# A minibinder against a carboxymuconolactone decarboxylase-like protein

The target is a carboxymuconolactone decarboxylase-like domain-containing protein from Actinomycetes.

Target sequence: MTQTPVRADAGAPGSTGSTGERRVFVDKQSPEAYAALRATAEAVRGVAEAAGLDRILVELVNIRVSQLNACAYCLNAHTRAALRGGETTQRLGVLPAWRDTELFSPRERAALALAEATTHPADAGAQSTAYAEARGVLSDDEISAVIWVAISINAFNRVSVLSKHPVRGAPRA

Starting binder: QTRAEREAEKKLFWAAATEAYDGIDEFREYTANDEDKTFLPKLIDELDDIQDDFNWTKNADLARLRNRIARTHQRFLRLADSR

Modelled complex:
């Protein structure tokens, strides 16, 4: 859902396959596991659609989680997708400080709080706060869908960070 | 279209996309002259847009999306050969 294929060597089992690279590309090394992760992301996309989450909100969650996990590959991919979908550089630029601005709607703020709590699951206080912020703003279907989107991007962040997937493409204006 | 057929088409889409991105990455890595690479950003944007359509188009025609990948990939190969 959230990631493009990486590097030229299609990755024979047990090898990195890339010339000169020192990292195991875990998506290439274990292709069945990665294919299952992509299938999970497909199911999550269906859940988000059924719950009525629009593209802008889903990409805000993807980007915020990728900021928290410092995933450069995912930040590049999802920033480009968000801008293509109508997002603005102003909102993306202030996103790390979303609590301190009025640029995000109550639904977006509830989703962002849930996404942060999902990313730091040992922080019980953040969980309680996120659910309190979601009450009366998001339905149970929307809460579940946001959490699943956050779970999904967290998994892809880890694949890309630990593989050191390269950033691609041209900057968008 | 059956579920099994659609899953097979998704695998073919990702195989084609991987090949296209990997070819561009390799060309960029092994081509020293930046002026010979100025055509790449537009092609990368096209591949990204096709992937975006794969992700966000309900009941997308996956064979058509894969054909778009193939056309962009072939344009890359022709432009790369002219360098």
């Amino acid at each position: 859902m959230t990631q493009t294929p990486v590097r030229a060597d299609a990755g024979a089992p047990g090898s990195t396959g890339s010339t000169g690279e020192r990292r195991v590309f875990v998506d290439k090394q274990s292709p069945e596991a990665y294919a299952a992760l992509r299938a999970t992301a497909e199911a999550v996309r269906g859940v988000a659609e059924a719950a009525g989450l629009d593209r802008i909100l889903v990409e805000l969650v993807n980007i915020r989680v990728s900021q928290l996990n410092a995933c450069a590959y995912c930040l590049n991919a999802h920033t480009r997708a968000a801008l293509r979908g109508g997002e603005t550089t102003q909102r993306l630029g202030v996103l790390p400080a979303w609590r301190d601005t009025e640029l995000f709607s109550p639904r977006e703020r509830a989703a962002l709080a849930l996404a942060e709590a999902t990313t730091h699951p040992a922080d019980a206080g953040a969980q309680s706060t996120a659910y309190a912020e979601a009450r009366g703003v998001l339905s149970d279907d929307e809460i579940s869908a946001v959490i699943w989107v956050a779970i999904s991007i967290n998994a892809f962040n880890r694949v890309s960070v630990l593989s050191k997937h390269p950033v691609r493409g041209a900057p968008r204006a | 279209q059956t579920r099994a057929e659609r899953e097979a088409e998704k695998k073919l889409f990702w195989a084609a996309a991987t090949e296209a991105y990997d070819g561009i990455d390799e060309f960029r890595e092994y081509t020293a002259n930046d002026e010979d690479k100025t055509f790449l950003p537009k092609l990368i944007d096209e591949l990204d847009d096709i992937q975006d359509d794969f992700n966000w188009t309900k009941n997308a025609d996956l064979a058509r999306l894969r054909n778009r990948i193939a056309r962009t990939h072939q344009r890359f190969l022709r432009l790369a050969d002219s360098r």

All structures and outcomes described here are computed predictions, unverified by measurement.

## Contacts with target Arg55, Pro5 and Arg84

For p.Trp56Asp, in the binder's second helix, the predicted effect on binding is strongly unfavorable. Trp56 rests against target Arg55 and Val58, whereas the aspartate variant cannot be placed reliably. This patch seems to need a broad side chain more than a charge complementary to the arginine. The starting design remains the incumbent.

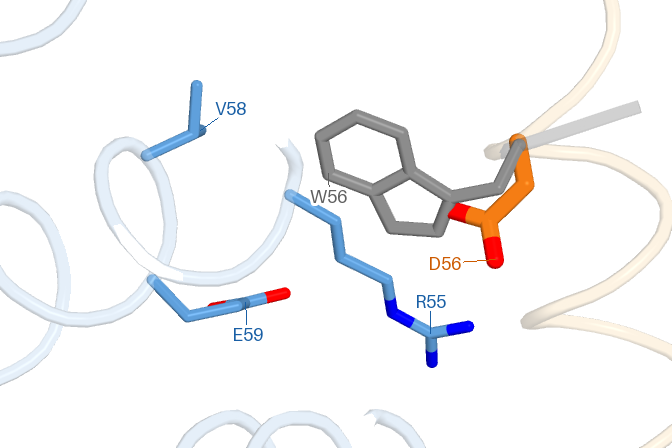
Binder p.Trp56Asp laid onto the starting pose, with the old side chain gray, the new one orange, and target Arg55, Val58 and Glu59 blue. Dashes in these pictures mark polar contacts in a single prediction; the text goes by what most predictions agree on, which may be fewer bonds.

Changing two positions, p.Thr18Ile and p.Asp53Ser, loosens the modelled hold. Thr18, in the first helix, lies against target Pro5, and Asp53, in the second, forms a salt bridge with target Arg84. Losing that charge pair may matter, but the variant's pose is uncertain and the two effects cannot be separated. Neither mutation is kept.

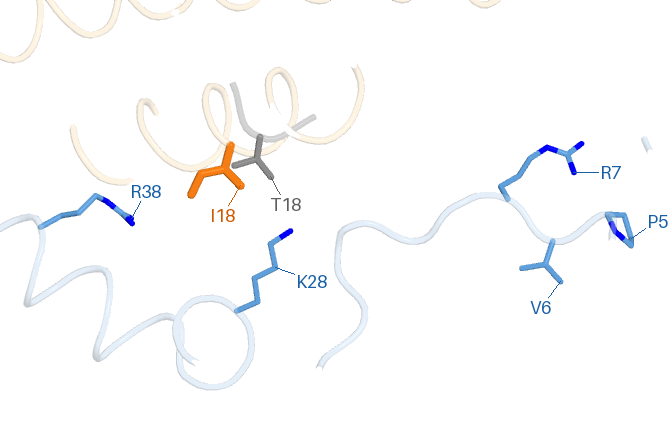
Binder p.Thr18Ile with target Pro5, Val6, Arg7, Lys28 and Arg38.

## The target's terminal loops and Glu42

Set against the incumbent, p.Arg28Tyr is predicted to outperform it by far. Arg28, in the first helix, only grazes target Val167, Arg168 and Gly169. Tyrosine packs against Arg168 and hydrogen-bonds to the Gly169 backbone, so a neutral ring with a hydroxyl plausibly suits this loop better than another positive charge. The pose also shifts: among other changes, target Arg80 trades its salt bridge with binder Asp48 for one with Asp49. This variant becomes the incumbent.

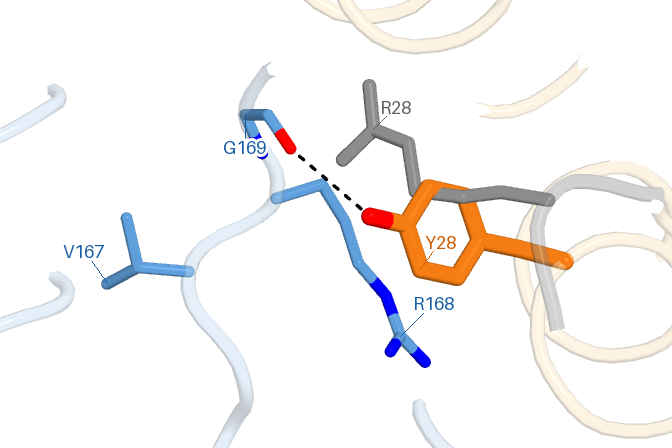
Binder p.Arg28Tyr with target Val167, Arg168 and Gly169.

The p.Gln51Leu mutant is expected to bind far less avidly than the incumbent and is dropped. In the incumbent, second-helix Gln51 merely brushes target Thr4, Pro5 and Val6, yet with leucine no dependable pose emerges. A polar group may be preferred here, but such light contacts do not explain so large a loss.

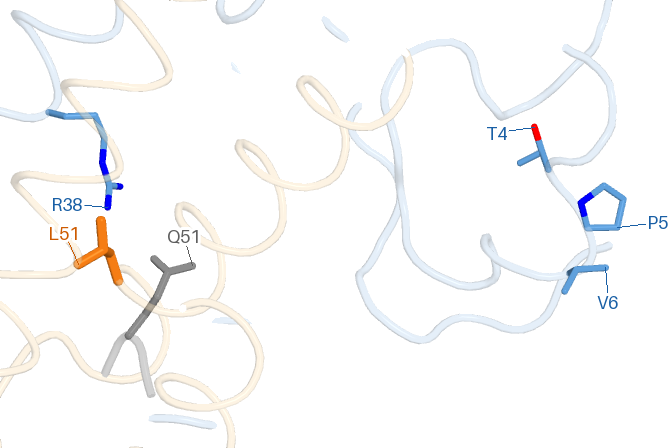
Binder p.Gln51Leu with target Thr4, Pro5, Val6 and Arg38.

For p.Lys10Met, in the first helix, the computed effect is strongly unfavorable. Methionine still lies against target Glu42 but cannot form lysine's salt bridge with it. Hydrogen bonds from binder Tyr28 to target Gly169 and from binder Asn55 to target Arg45 also disappear. Packing alone appears insufficient, and Lys10 stays.

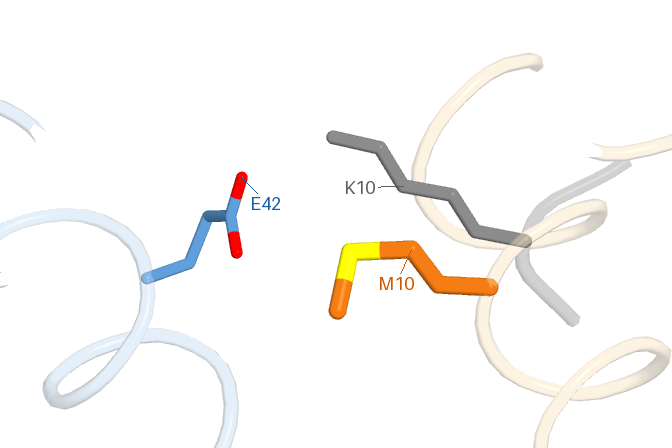
Binder p.Lys10Met with target Glu42.

The change p.Tyr30Leu makes the predicted hold looser. Tyr30, in the first helix, touches target Ala12, while leucine finds no lasting partner. The binder shifts, and its Tyr28 and Ile44 lose their packing against target Arg168, although its Tyr21 gains some. The longer aromatic side chain may help set the binder's orientation, and it is retained.

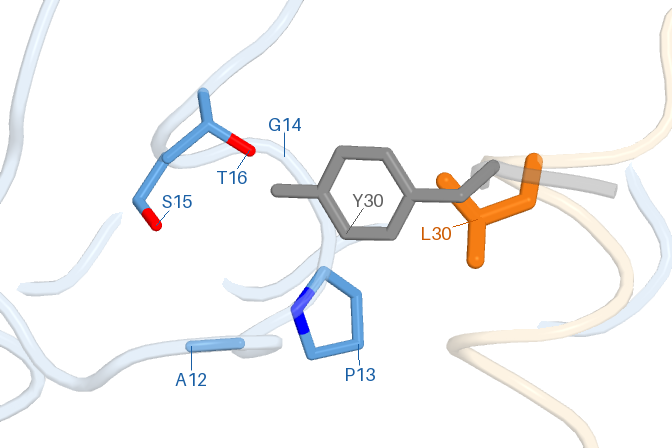
Binder p.Tyr30Leu with the target segment from Ala12 to Thr16.

## Along the binder's second helix

In the model, p.Asp53Gly underperforms the incumbent by a wide margin. The salt bridge to target Arg84 vanishes with nothing in its place, and binder Lys58 loses its bridge to target Glu49. Glycine also tends to destabilize helices, so both lost charge and added flexibility may contribute. Asp53 stays.

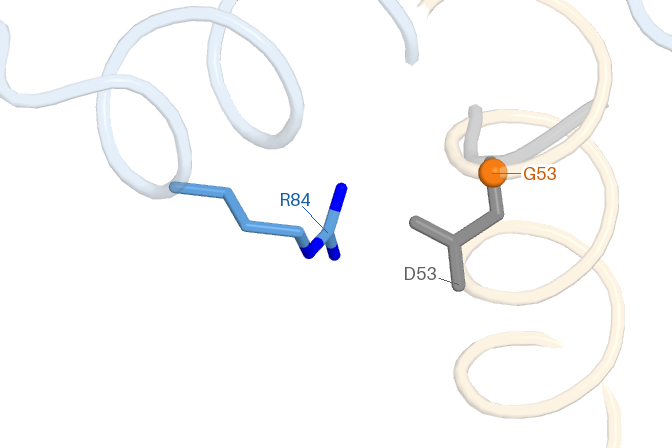
Binder p.Asp53Gly with target Arg84.

The p.Pro41Val mutant is predicted to bind more avidly than the incumbent and replaces it. Both side chains sit against target Arg168 and Gly169, so the contacts leave the gain unexplained. Valine restores the backbone amide hydrogen that proline lacks, which may steady the helix.

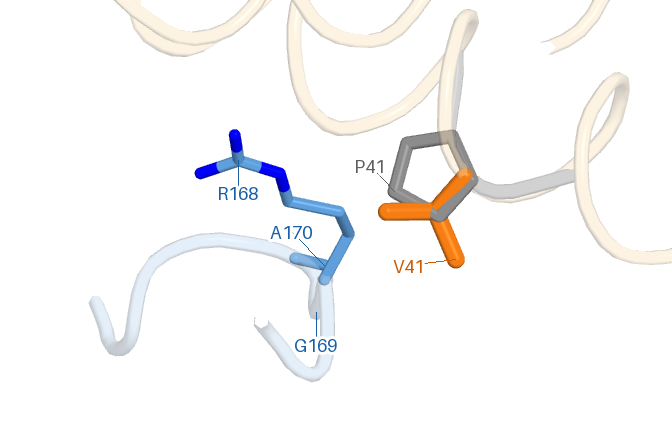
Binder p.Pro41Val with target Arg168, Gly169 and Ala170.

For p.Asp52Gln, the modelled effect on binding is unfavorable. Asp52 bridges target Arg55 and Arg84, touches Ala81 and lies near the like-charged Glu59. Glutamine preserves only the Ala81 contact. Attraction to the arginines apparently outweighs repulsion from the glutamate, and the aspartate is kept.

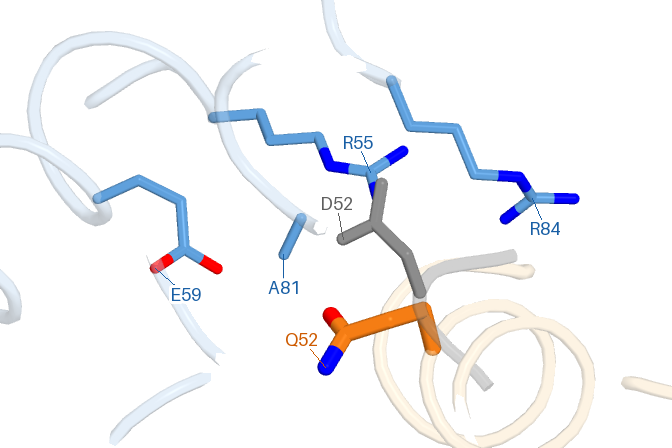
Binder p.Asp52Gln with target Arg55, Glu59, Ala81 and Arg84.

Together, p.Asp45Ser and p.Asp52Glu leave the predicted hold much looser. Asp45 packs against target Arg80 and pairs with its charge, whereas serine scarcely reaches it. Glu52 packs against target Arg55, Ala81 and Arg84 and remains near Glu59, but keeps a salt bridge only to Arg55. Either lost charge pair could be responsible, and neither mutation is carried forward.

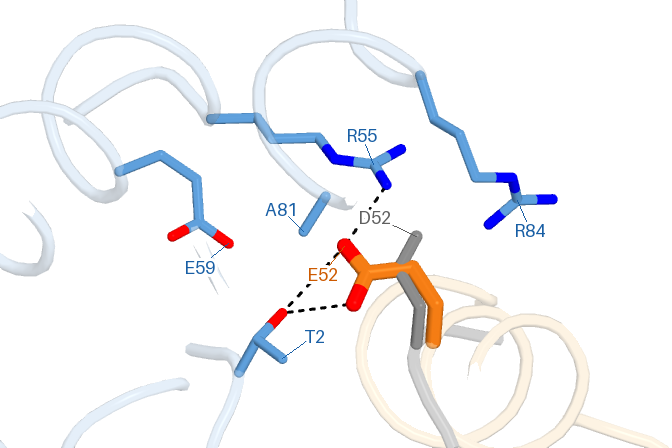
Binder p.Asp52Glu with target Arg55, Glu59, Ala81 and Arg84.

## Around target Arg38 and Arg80

Compared with the incumbent, p.Thr18Asp is computed to outperform it. In the current pose, Thr18 has no persistent target contact, while aspartate forms a salt bridge with target Arg38. This probably gives the first helix another anchor on an arginine that binder Trp14 also touches. The mutation is adopted.

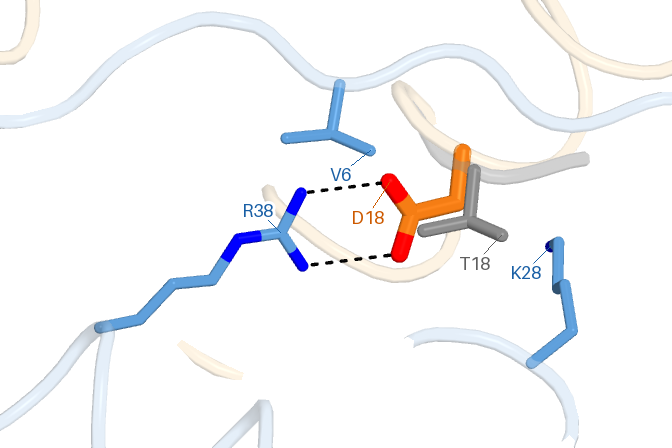
Binder p.Thr18Asp with target Val6, Lys28 and Arg38.

The mutant carrying p.Asp48Phe and p.Asn67Arg is expected to bind more avidly than the incumbent, and both mutations are kept. Second-helix Asp48 hardly meets target Arg80, whereas phenylalanine settles against both Tyr73 and Arg80. Position 67, in the third helix, has no stable target contact before or after. The pose shifts, and binder Asp25 loses a backbone hydrogen bond to target Arg168. Aromatic packing is a plausible source of the gain, but neither mutation is tested alone.

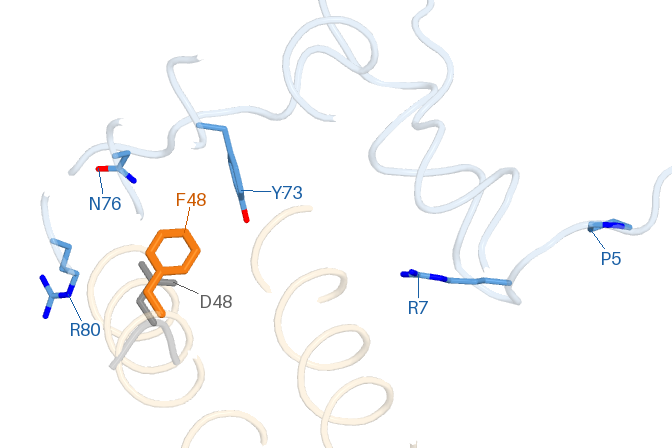
Binder p.Asp48Phe with target Pro5, Arg7, Tyr73, Asn76 and Arg80.

## Target Arg168 and the binder's third helix

For p.Glu29Asp, in the first helix, the predicted effect is essentially null. Either acid forms a salt bridge with target Arg168, suggesting that side-chain length matters little here. The bridge from binder Lys58 to target Glu49 is lost without evident cost. The incumbent stands.

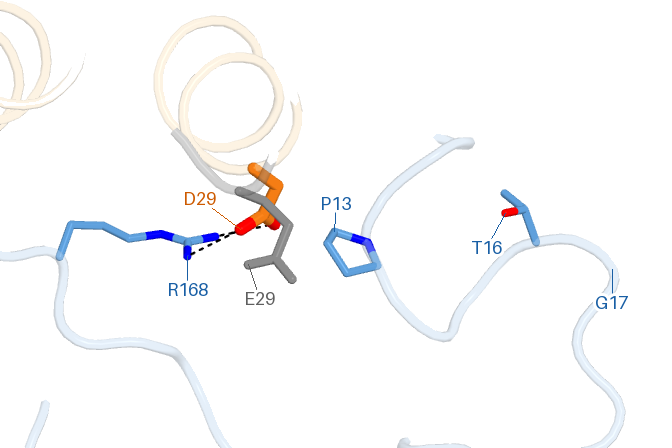
Binder p.Glu29Asp with target Pro13, Thr16, Gly17 and Arg168.

The change p.Tyr28Gln greatly loosens the computed hold. Glutamine only skims target Gly169, reproducing neither tyrosine's hydrogen bond there nor its packing against Arg168. As the pose moves, binder Glu29 parts from target Arg168, and binder Asp34 and Lys37 leave target Pro171. Polarity without the ring seems inadequate for this loop, and Tyr28 stays.

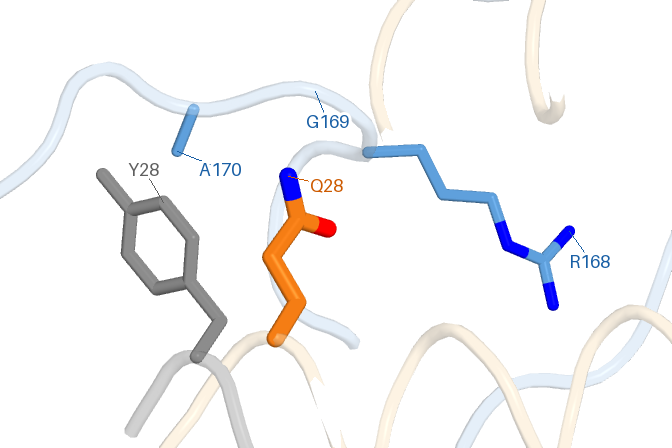
Binder p.Tyr28Gln with target Arg168, Gly169 and Ala170.

In the prediction, p.Ala63Asp roughly matches the incumbent. Neither side chain at this third-helix position engages the target consistently, which probably explains the tolerance for an added charge. The mutation is not adopted.

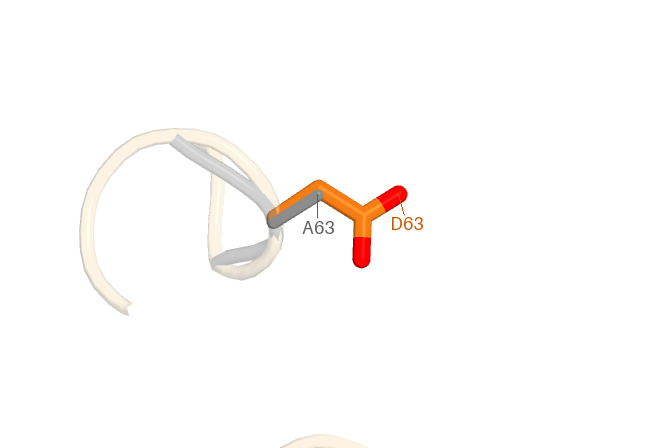
Binder p.Ala63Asp, with no target residue near enough to be drawn.

## The whole interface

The best design of the series carries p.Thr18Asp, p.Arg28Tyr, p.Pro41Val, p.Asp48Phe and p.Asn67Arg. It ranks far above the start, and its interface is predicted with confidence.

Final binder: QTRAEREAEKKLFWAAADEAYDGIDEFYEYTANDEDKTFLVKLIDELFDIQDDFNWTKNADLARLRRRIARTHQRFLRLADSR

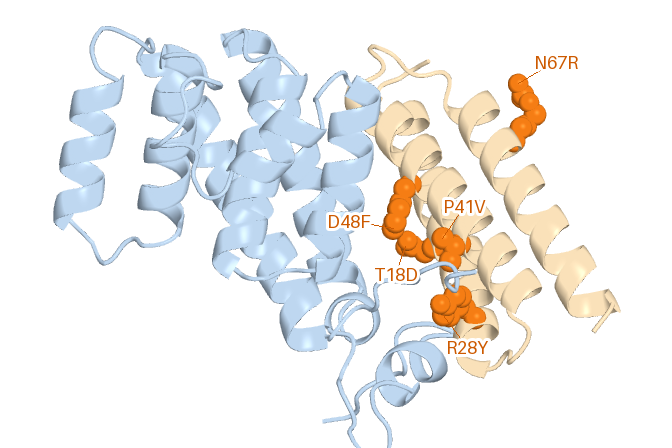
The final complex, with the target pale blue, the binder pale orange and the side chains that differ from the start as orange spheres.

The predictions favor a binder that meets this target's arginines with both acids and aromatic rings. Among the binder's acids, Asp18 pairs with target Arg38, Asp52 with Arg55 and Arg84, and Asp53 with Arg84. Binder Asp45 pairs with target Arg80, though its contribution is not isolated, and either acid at position 29 serves target Arg168. Opposite target Glu42 the charges reverse, favoring lysine at position 10.

For packing, the model favors binder Trp56 against target Arg55 and Val58, and binder Tyr28 and Val41 against target Arg168 and Gly169. Binder Phe48 fits against target Tyr73 and Arg80, although its benefit is seen only alongside Arg67. Tyrosine at binder position 30 and glutamine at 51 are both preferred to leucine.

The predictions argue against removing interfacial charge pairs, replacing contacting aromatic rings with smaller side chains, and placing glycine at position 53 or proline at 41 in the binder's second helix.